Student: The target is the F-box protein At1g70590 from Pentapetalae, possibly just one domain of it.

Target sequence: MLFLKWGKRFKHGRGGVKANVDKALDSFLKGAALGSTLAMVDAGLLYWELGNQDEAIVLYLKAAELGDPSGQCNLGISYLQGSPF

Starting nanobody, numbered sequentially along the chain: QVQLVESGGGLVQAGGSLRLSCAASGYTSSLSRMGWFRQAPGKEREGVAAMDLILDYALYADSVKGRFTISRDKGKNTVYLQMDSLKPEDTATYYCAARSIYALSSTDYQWGQGTQVTVSS

Computed backbone of the complex, before any changes:
Amino acid sequence: MLFLKWGKRFKHGRGGVKANVDKALDSFLKGAALGSTLAMVDAGLLYWELGNQDEAIVLYLKAAELGDPSGQCNLGISYLQGSPF
Amino acid sequence: QVQLVESGGGLVQAGGSLRLSCAASGYTSSLSRMGWFRQAPGKEREGVAAMDLILDYALYADSVKGRFTISRDKGKNTVYLQMDSLKPEDTATYYCAARSIYALSSTDYQWGQGTQVTVSS
């Protein structure tokens, strides 16, 4: 998926681009809006790292509802440390 | 920068209903959440309900589940809070709040002026 690939490039500063958190979020969230559970999980991981944990949990919740195993795993771990609200 | 305008507060008897509205204007294209917090005198501000705007996902505090319903009008950047079965303990100033997809903290909200909800017994 193109948005997932660009999100990872911006997150890590790869493929001739400088690392840029806002552009990584933009890319992952566009993928999430199109139904990509991989993008939901990647956006959630980035939000978790940044301290916006309630948004991360909601992204994991949605990925888990759609059957993504990484969404299910990250949701379980995140409830040990926070809440979606 | 986003401006938030609440409406719909008032005085109501216990068991009654109110509907709050919050209209967002200004730079609204990058909002991740809109929702409602409340604060009673002498208490800390607490979350009531929020709509996750990325995923269209409704969130509720345990104390209001089953009684309050949050919804949104996607075309108008407006969220609504339908409050049913109101109790005296719901008495508070209700604040609309919005947060950017670029917020780096879960507490980084922009706030409305607040609207009073008073529930008499």

Tutor: All structures and binding outcomes here come from computed models of the pair, not from measurements.

Student: The first candidate is D52I. What happens?

Tutor: The binder's D52 rests against target V58, close to the like charge of E55. The change is expected to reduce affinity sharply, and no reliable binding arrangement emerges. Removing a repulsion sounds helpful, but a branched, nonpolar side chain may be a poor neighbor for that glutamate.

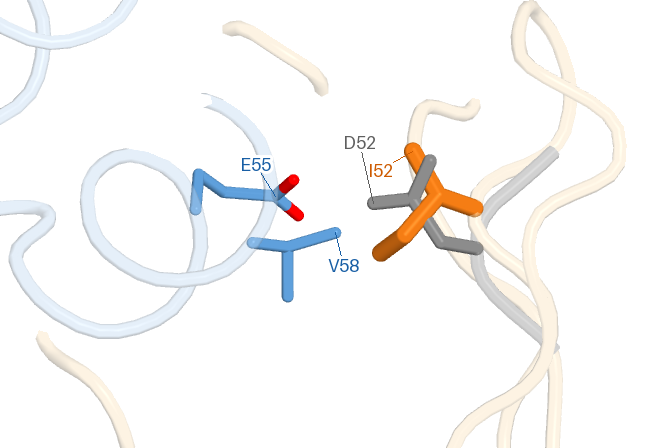
D52I is shown near target E55 and V58, with the old side chain gray, the new one orange and target residues blue. In every panel, a dashed line is a polar contact in that particular model; the discussion ignores those that don't recur across predictions.

Student: What about R33Y?

Tutor: R33 forms salt bridges with target D54 and E55 and hydrogen bonds to the backbones of D54 and P84. Tyrosine is strongly disfavored by the calculation, and its placement is uncertain. It probably cannot replace arginine's positive charge and multiple hydrogen-bond donors.

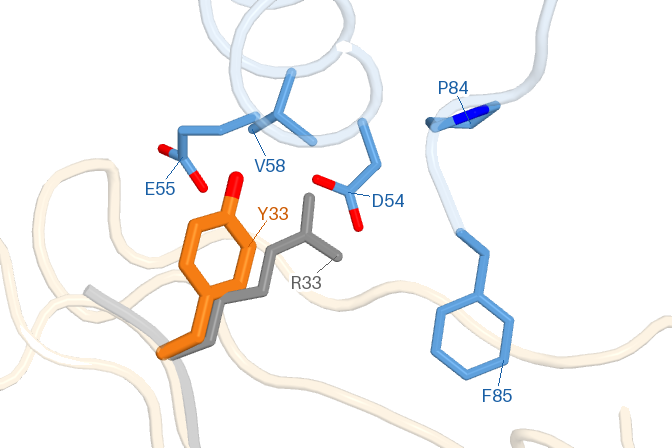
R33Y is overlaid on the earlier pose beside target D54, E55 and P84.

Student: And R99A?

Tutor: R99, in CDR3, pairs with the same target acids and hydrogen bonds to N52. This candidate is far less likely to bind, by the model. Its contacts are unresolved, but the acidic patch seems to need this arginine too.

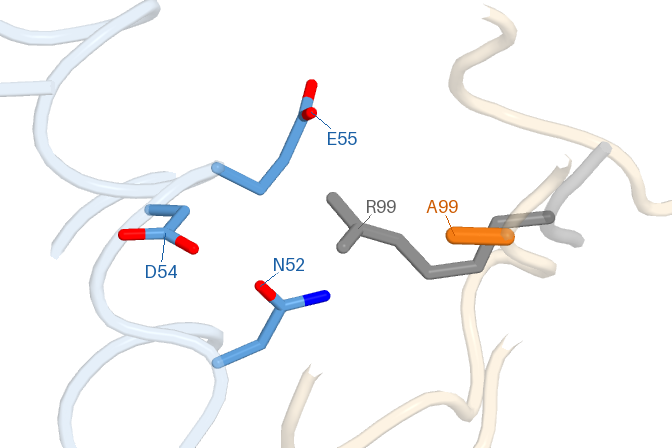
R99A is shown with target N52, D54 and E55.

Student: How does Y102H fare?

Tutor: Y102 lies against target D22 and D26, hydrogen bonding to the latter. Histidine gives a poorer predicted binder, with no dependable pose. Its smaller, more polar ring may cover this helix less well.

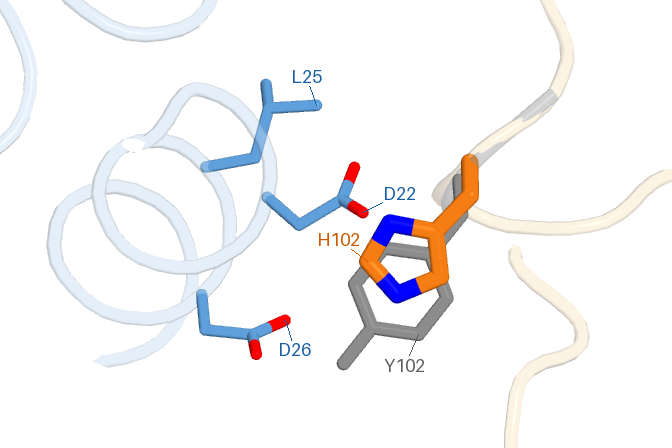
Y102H appears beside target D22, L25 and D26.

Student: What does Y57R do?

Tutor: Y57 lies across target V58, L61 and E65, with a hydrogen bond to E65. The change is predicted to be very damaging, and the complex becomes uncertain. Arginine could in principle pair with the glutamate, but probably loses the ring's fit against the nonpolar residues.

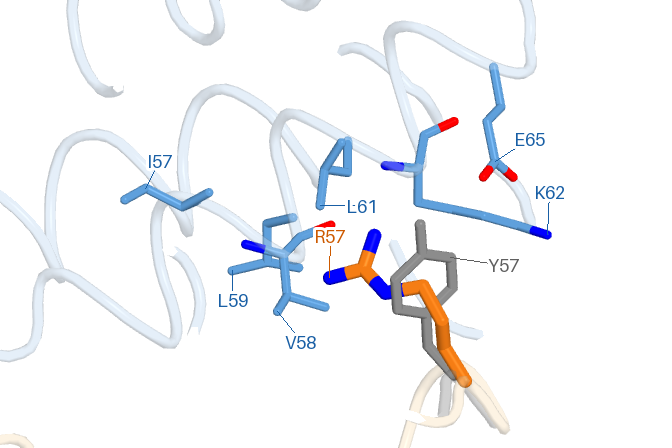
Y57R is overlaid on the earlier pose near target V58, L61 and E65.

Student: Suppose two positions change together, as in R33K+D52N?

Tutor: R33 holds the target's acidic pair and nearby backbone, while D52 sits by target E55 and V58. Although both changes are conservative, together they are expected to reduce affinity greatly. No clear pose separates their effects, though lysine may fail to reproduce arginine's hydrogen-bond network.

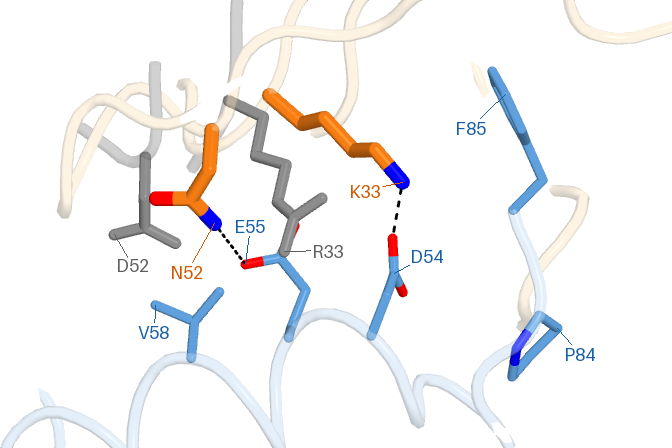
R33K+D52N is shown with target D54, E55, V58 and P84.

Student: What about I101K?

Tutor: I101 touches target L29, and its backbone hydrogen bonds to Y47. Lysine is expected to enhance affinity, so this candidate replaces the start as the working design. K101 keeps both contacts and adds a salt bridge to target D26. Its carbon chain apparently stands in for isoleucine while its charged tip reaches the acid.

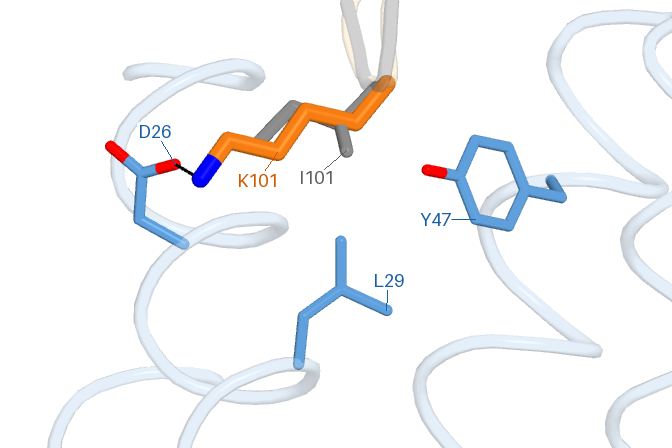
I101K appears with target D26, L29 and Y47.

Student: On that background, how does R33A+L59Y do?

Tutor: R33 still bridges to target D54 and E55 and bonds to the P84 backbone. The binder's L59 contacts target V58, P84 and F85. The pair is disfavored by the calculation, with no trustworthy pose. Losing arginine is a plausible cause, but the tyrosine's own effect is unknown.

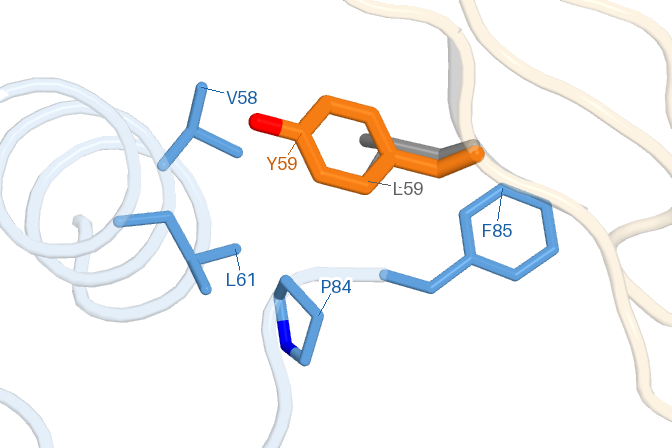
L59Y is overlaid on the earlier pose beside target V58, P84 and F85.

Student: And L59F alone?

Tutor: That leucine meets the same target trio, V58, P84 and F85. Phenylalanine is predicted to be advantageous and joins I101K in the working design. It keeps those partners, perhaps filling the space between them better. Elsewhere, binder S32 gains a hydrogen bond to target E55, and binder I54 and L55 reach target A33 and A32, respectively.

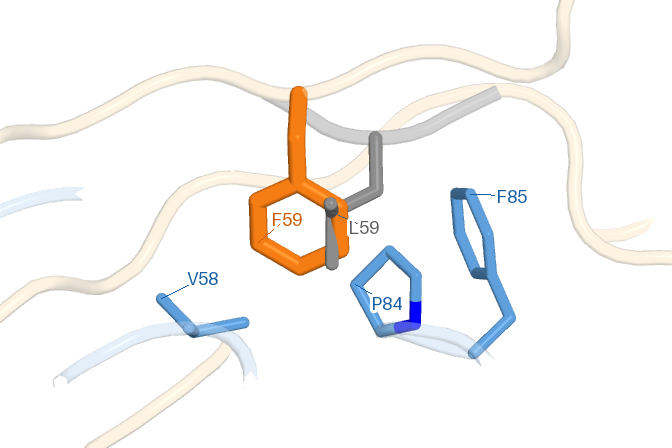
L59F is shown against target V58, P84 and F85.

Student: What happens with Y57A?

Tutor: In the working design, Y57 leans on target L61 and K62. Alanine makes a much poorer predicted binder, which the model cannot place reliably. Together with the arginine result, this suggests that the ring's broad packing surface matters.

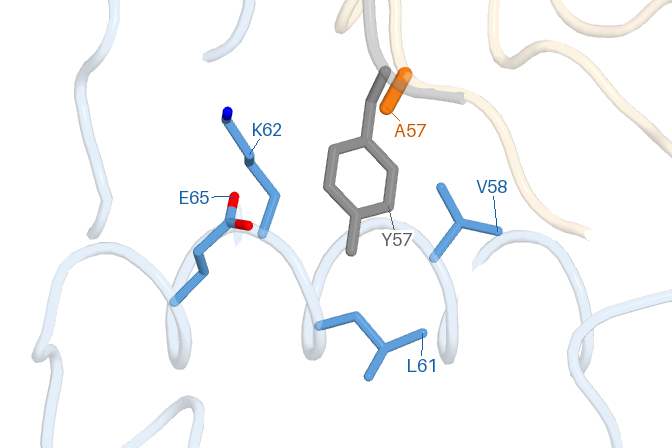
Y57A appears near target V58, L61, K62 and E65.

Student: How about L55N+F59L?

Tutor: The binder's L55 nestles among target A32, M40, L59 and K62, while F59 covers target V58, P84 and F85. The combination is heavily disfavored by the calculation, and its geometry is unclear. Both changes plausibly weaken nonpolar packing, so this result cannot be pinned on asparagine.

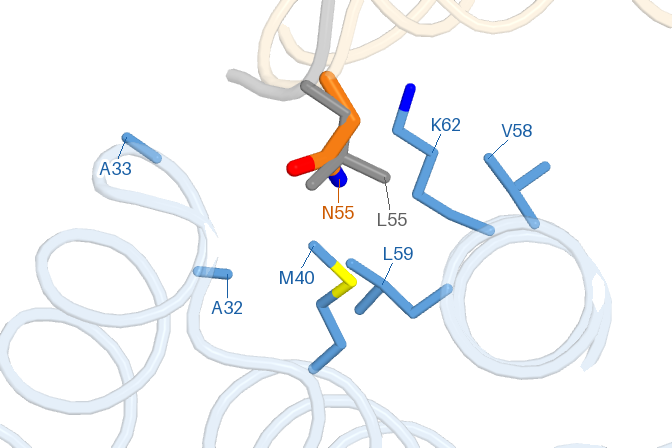
L55N is shown among target A32, M40, L59 and K62.

Student: What does D52H+S106G give?

Tutor: D52 remains against target V58 and near E55, while S106 only grazes target N52 and D54. This candidate is more likely to bind, by the model, and both changes enter the working design. H52 keeps the V58 contact and hydrogen bonds to E55, and G106 stays marginal. Binder R33 loses its salt bridge to target D54, and binder A50 its contact with F85. Replacing repulsion with a hydrogen bond, which isoleucine could not offer, may explain the gain, but neither change appears alone.

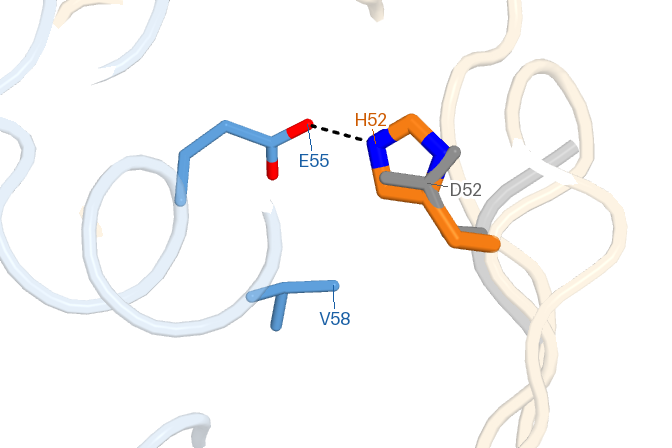
D52H appears beside target E55 and V58.

Student: And L55K?

Tutor: L55 now contacts target A32, M40, V58, L59 and K62. Lysine is predicted to be severely damaging, leaving no convincing pose. Unlike at position 101, its charge would probably land in mostly nonpolar surroundings, next to another lysine.

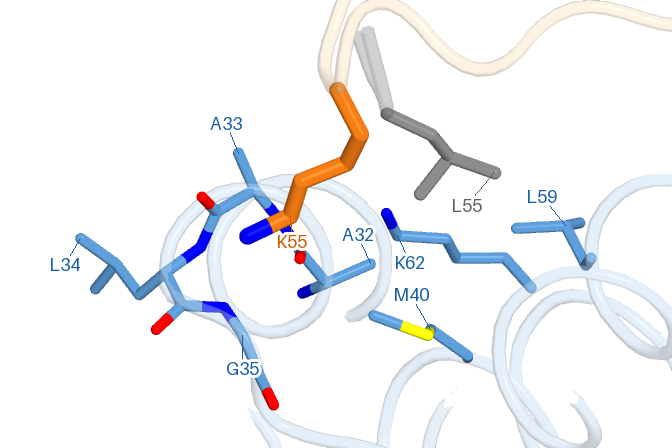
L55K is overlaid on the earlier pose near target A32, M40, L59 and K62.

Student: What about L55T?

Tutor: It replaces the same leucine in that largely nonpolar site and is expected to reduce affinity, though less than lysine. T55 reaches only target M40 and K62. Binder H52 picks up target L59, but binder Y57 loses V58. Threonine seems too short and polar to fill the site.

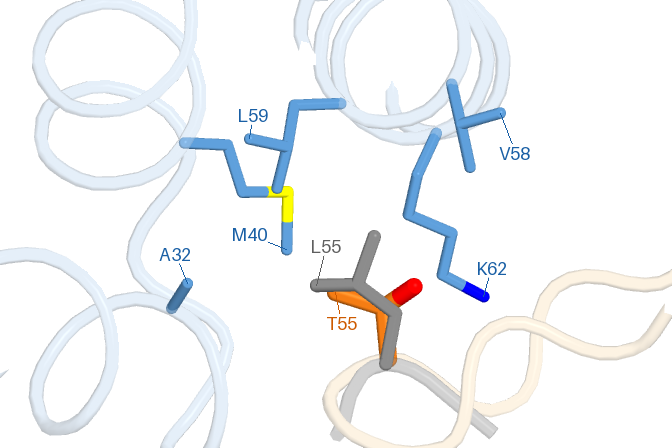
L55T is shown with target A32, M40, V58, L59 and K62.

Student: How does R33H+L55D fare?

Tutor: R33 pairs with target E55 and bonds to the D54 and P84 backbones, while L55 occupies the site around target M40. By the model, this candidate is much less likely to bind, and its arrangement is unresolved. Shortening the arginine and burying an acid could both contribute.

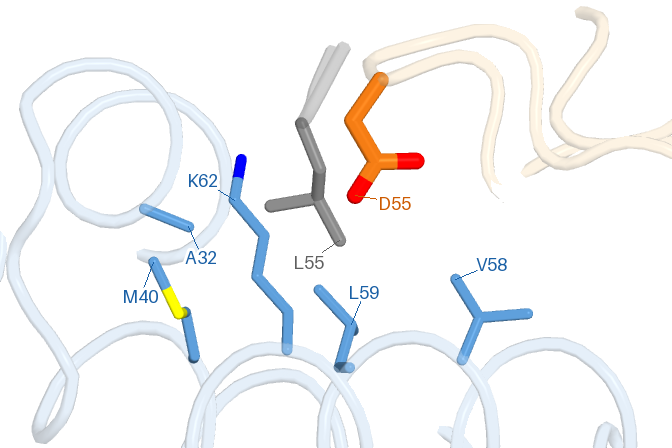
L55D appears among target A32, M40, V58, L59 and K62.

Student: What does Y102F do?

Tutor: Y102 still touches target D22 and D26, with its hydrogen bond to D26. Phenylalanine is predicted to be tolerated, with essentially no change, so the working design keeps tyrosine. F102 retains only the D22 contact. The hydrogen bond therefore looks dispensable, and histidine's problem may lie in its ring's size or polarity.

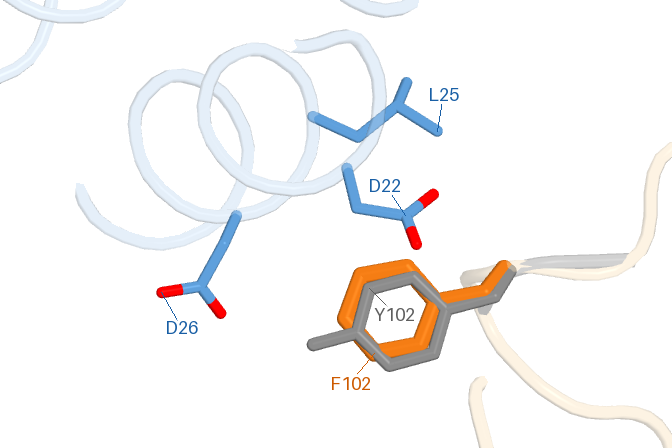
Y102F is shown beside target D22, L25 and D26.

Student: And F59L by itself?

Tutor: F59 sits against target V58, P84 and F85. Restoring leucine is expected to reduce affinity greatly, so phenylalanine stays. Leucine touches the same residues, but the binder's framework F37 loses contact with target F85. The larger ring may hold this nonpolar cluster together.

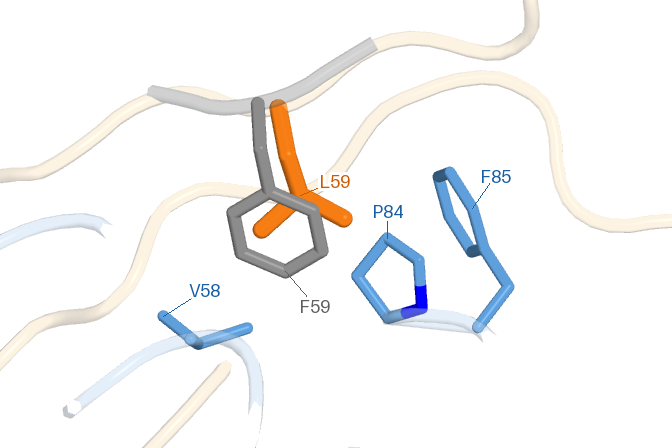
F59L appears against target V58, P84 and F85.

Student: Which design comes out best overall?

Tutor: The one carrying D52H+L59F+I101K+S106G. It is a far better predicted binder than the start, with a confidently modelled interface.

Final sequence: QVQLVESGGGLVQAGGSLRLSCAASGYTSSLSRMGWFRQAPGKEREGVAAMHLILDYAFYADSVKGRFTISRDKGKNTVYLQMDSLKPEDTATYYCAARSKYALSGTDYQWGQGTQVTVSS

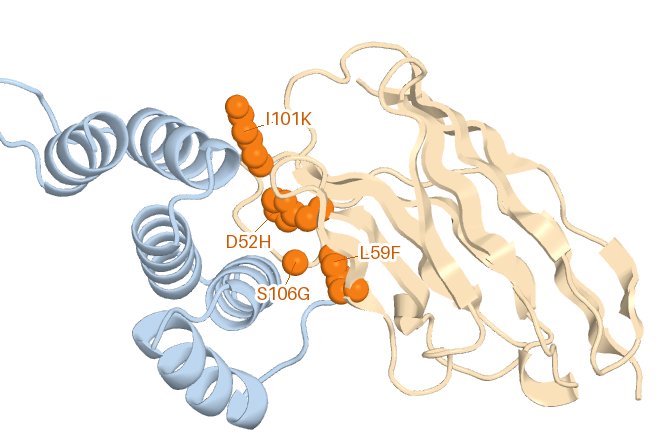
The whole final complex shows the target in pale blue and the binder in pale orange, with side chains that differ from the start as orange spheres.

Student: So what does this target want from a binder?

Tutor: The predictions favor positive charges and hydrogen-bond donors facing its acids. That means arginines at binder positions 33 and 99 for the patch around target D54 and E55, and lysine at 101 to reach target D26 while covering L29. Histidine at 52 suits target E55, though it is favored only as tested, alongside glycine at 106.

They also favor well-filled nonpolar contacts: leucine at binder position 55 against target A32, M40 and L59, tyrosine at 57 along target L61 and K62, and phenylalanine at 59 against target V58, P84 and F85. Position 102 accepts tyrosine or phenylalanine.

By these predictions, avoid replacing either arginine, putting polar or charged residues at 55, removing the rings at 57 and 59, or using isoleucine at 52 or histidine at 102.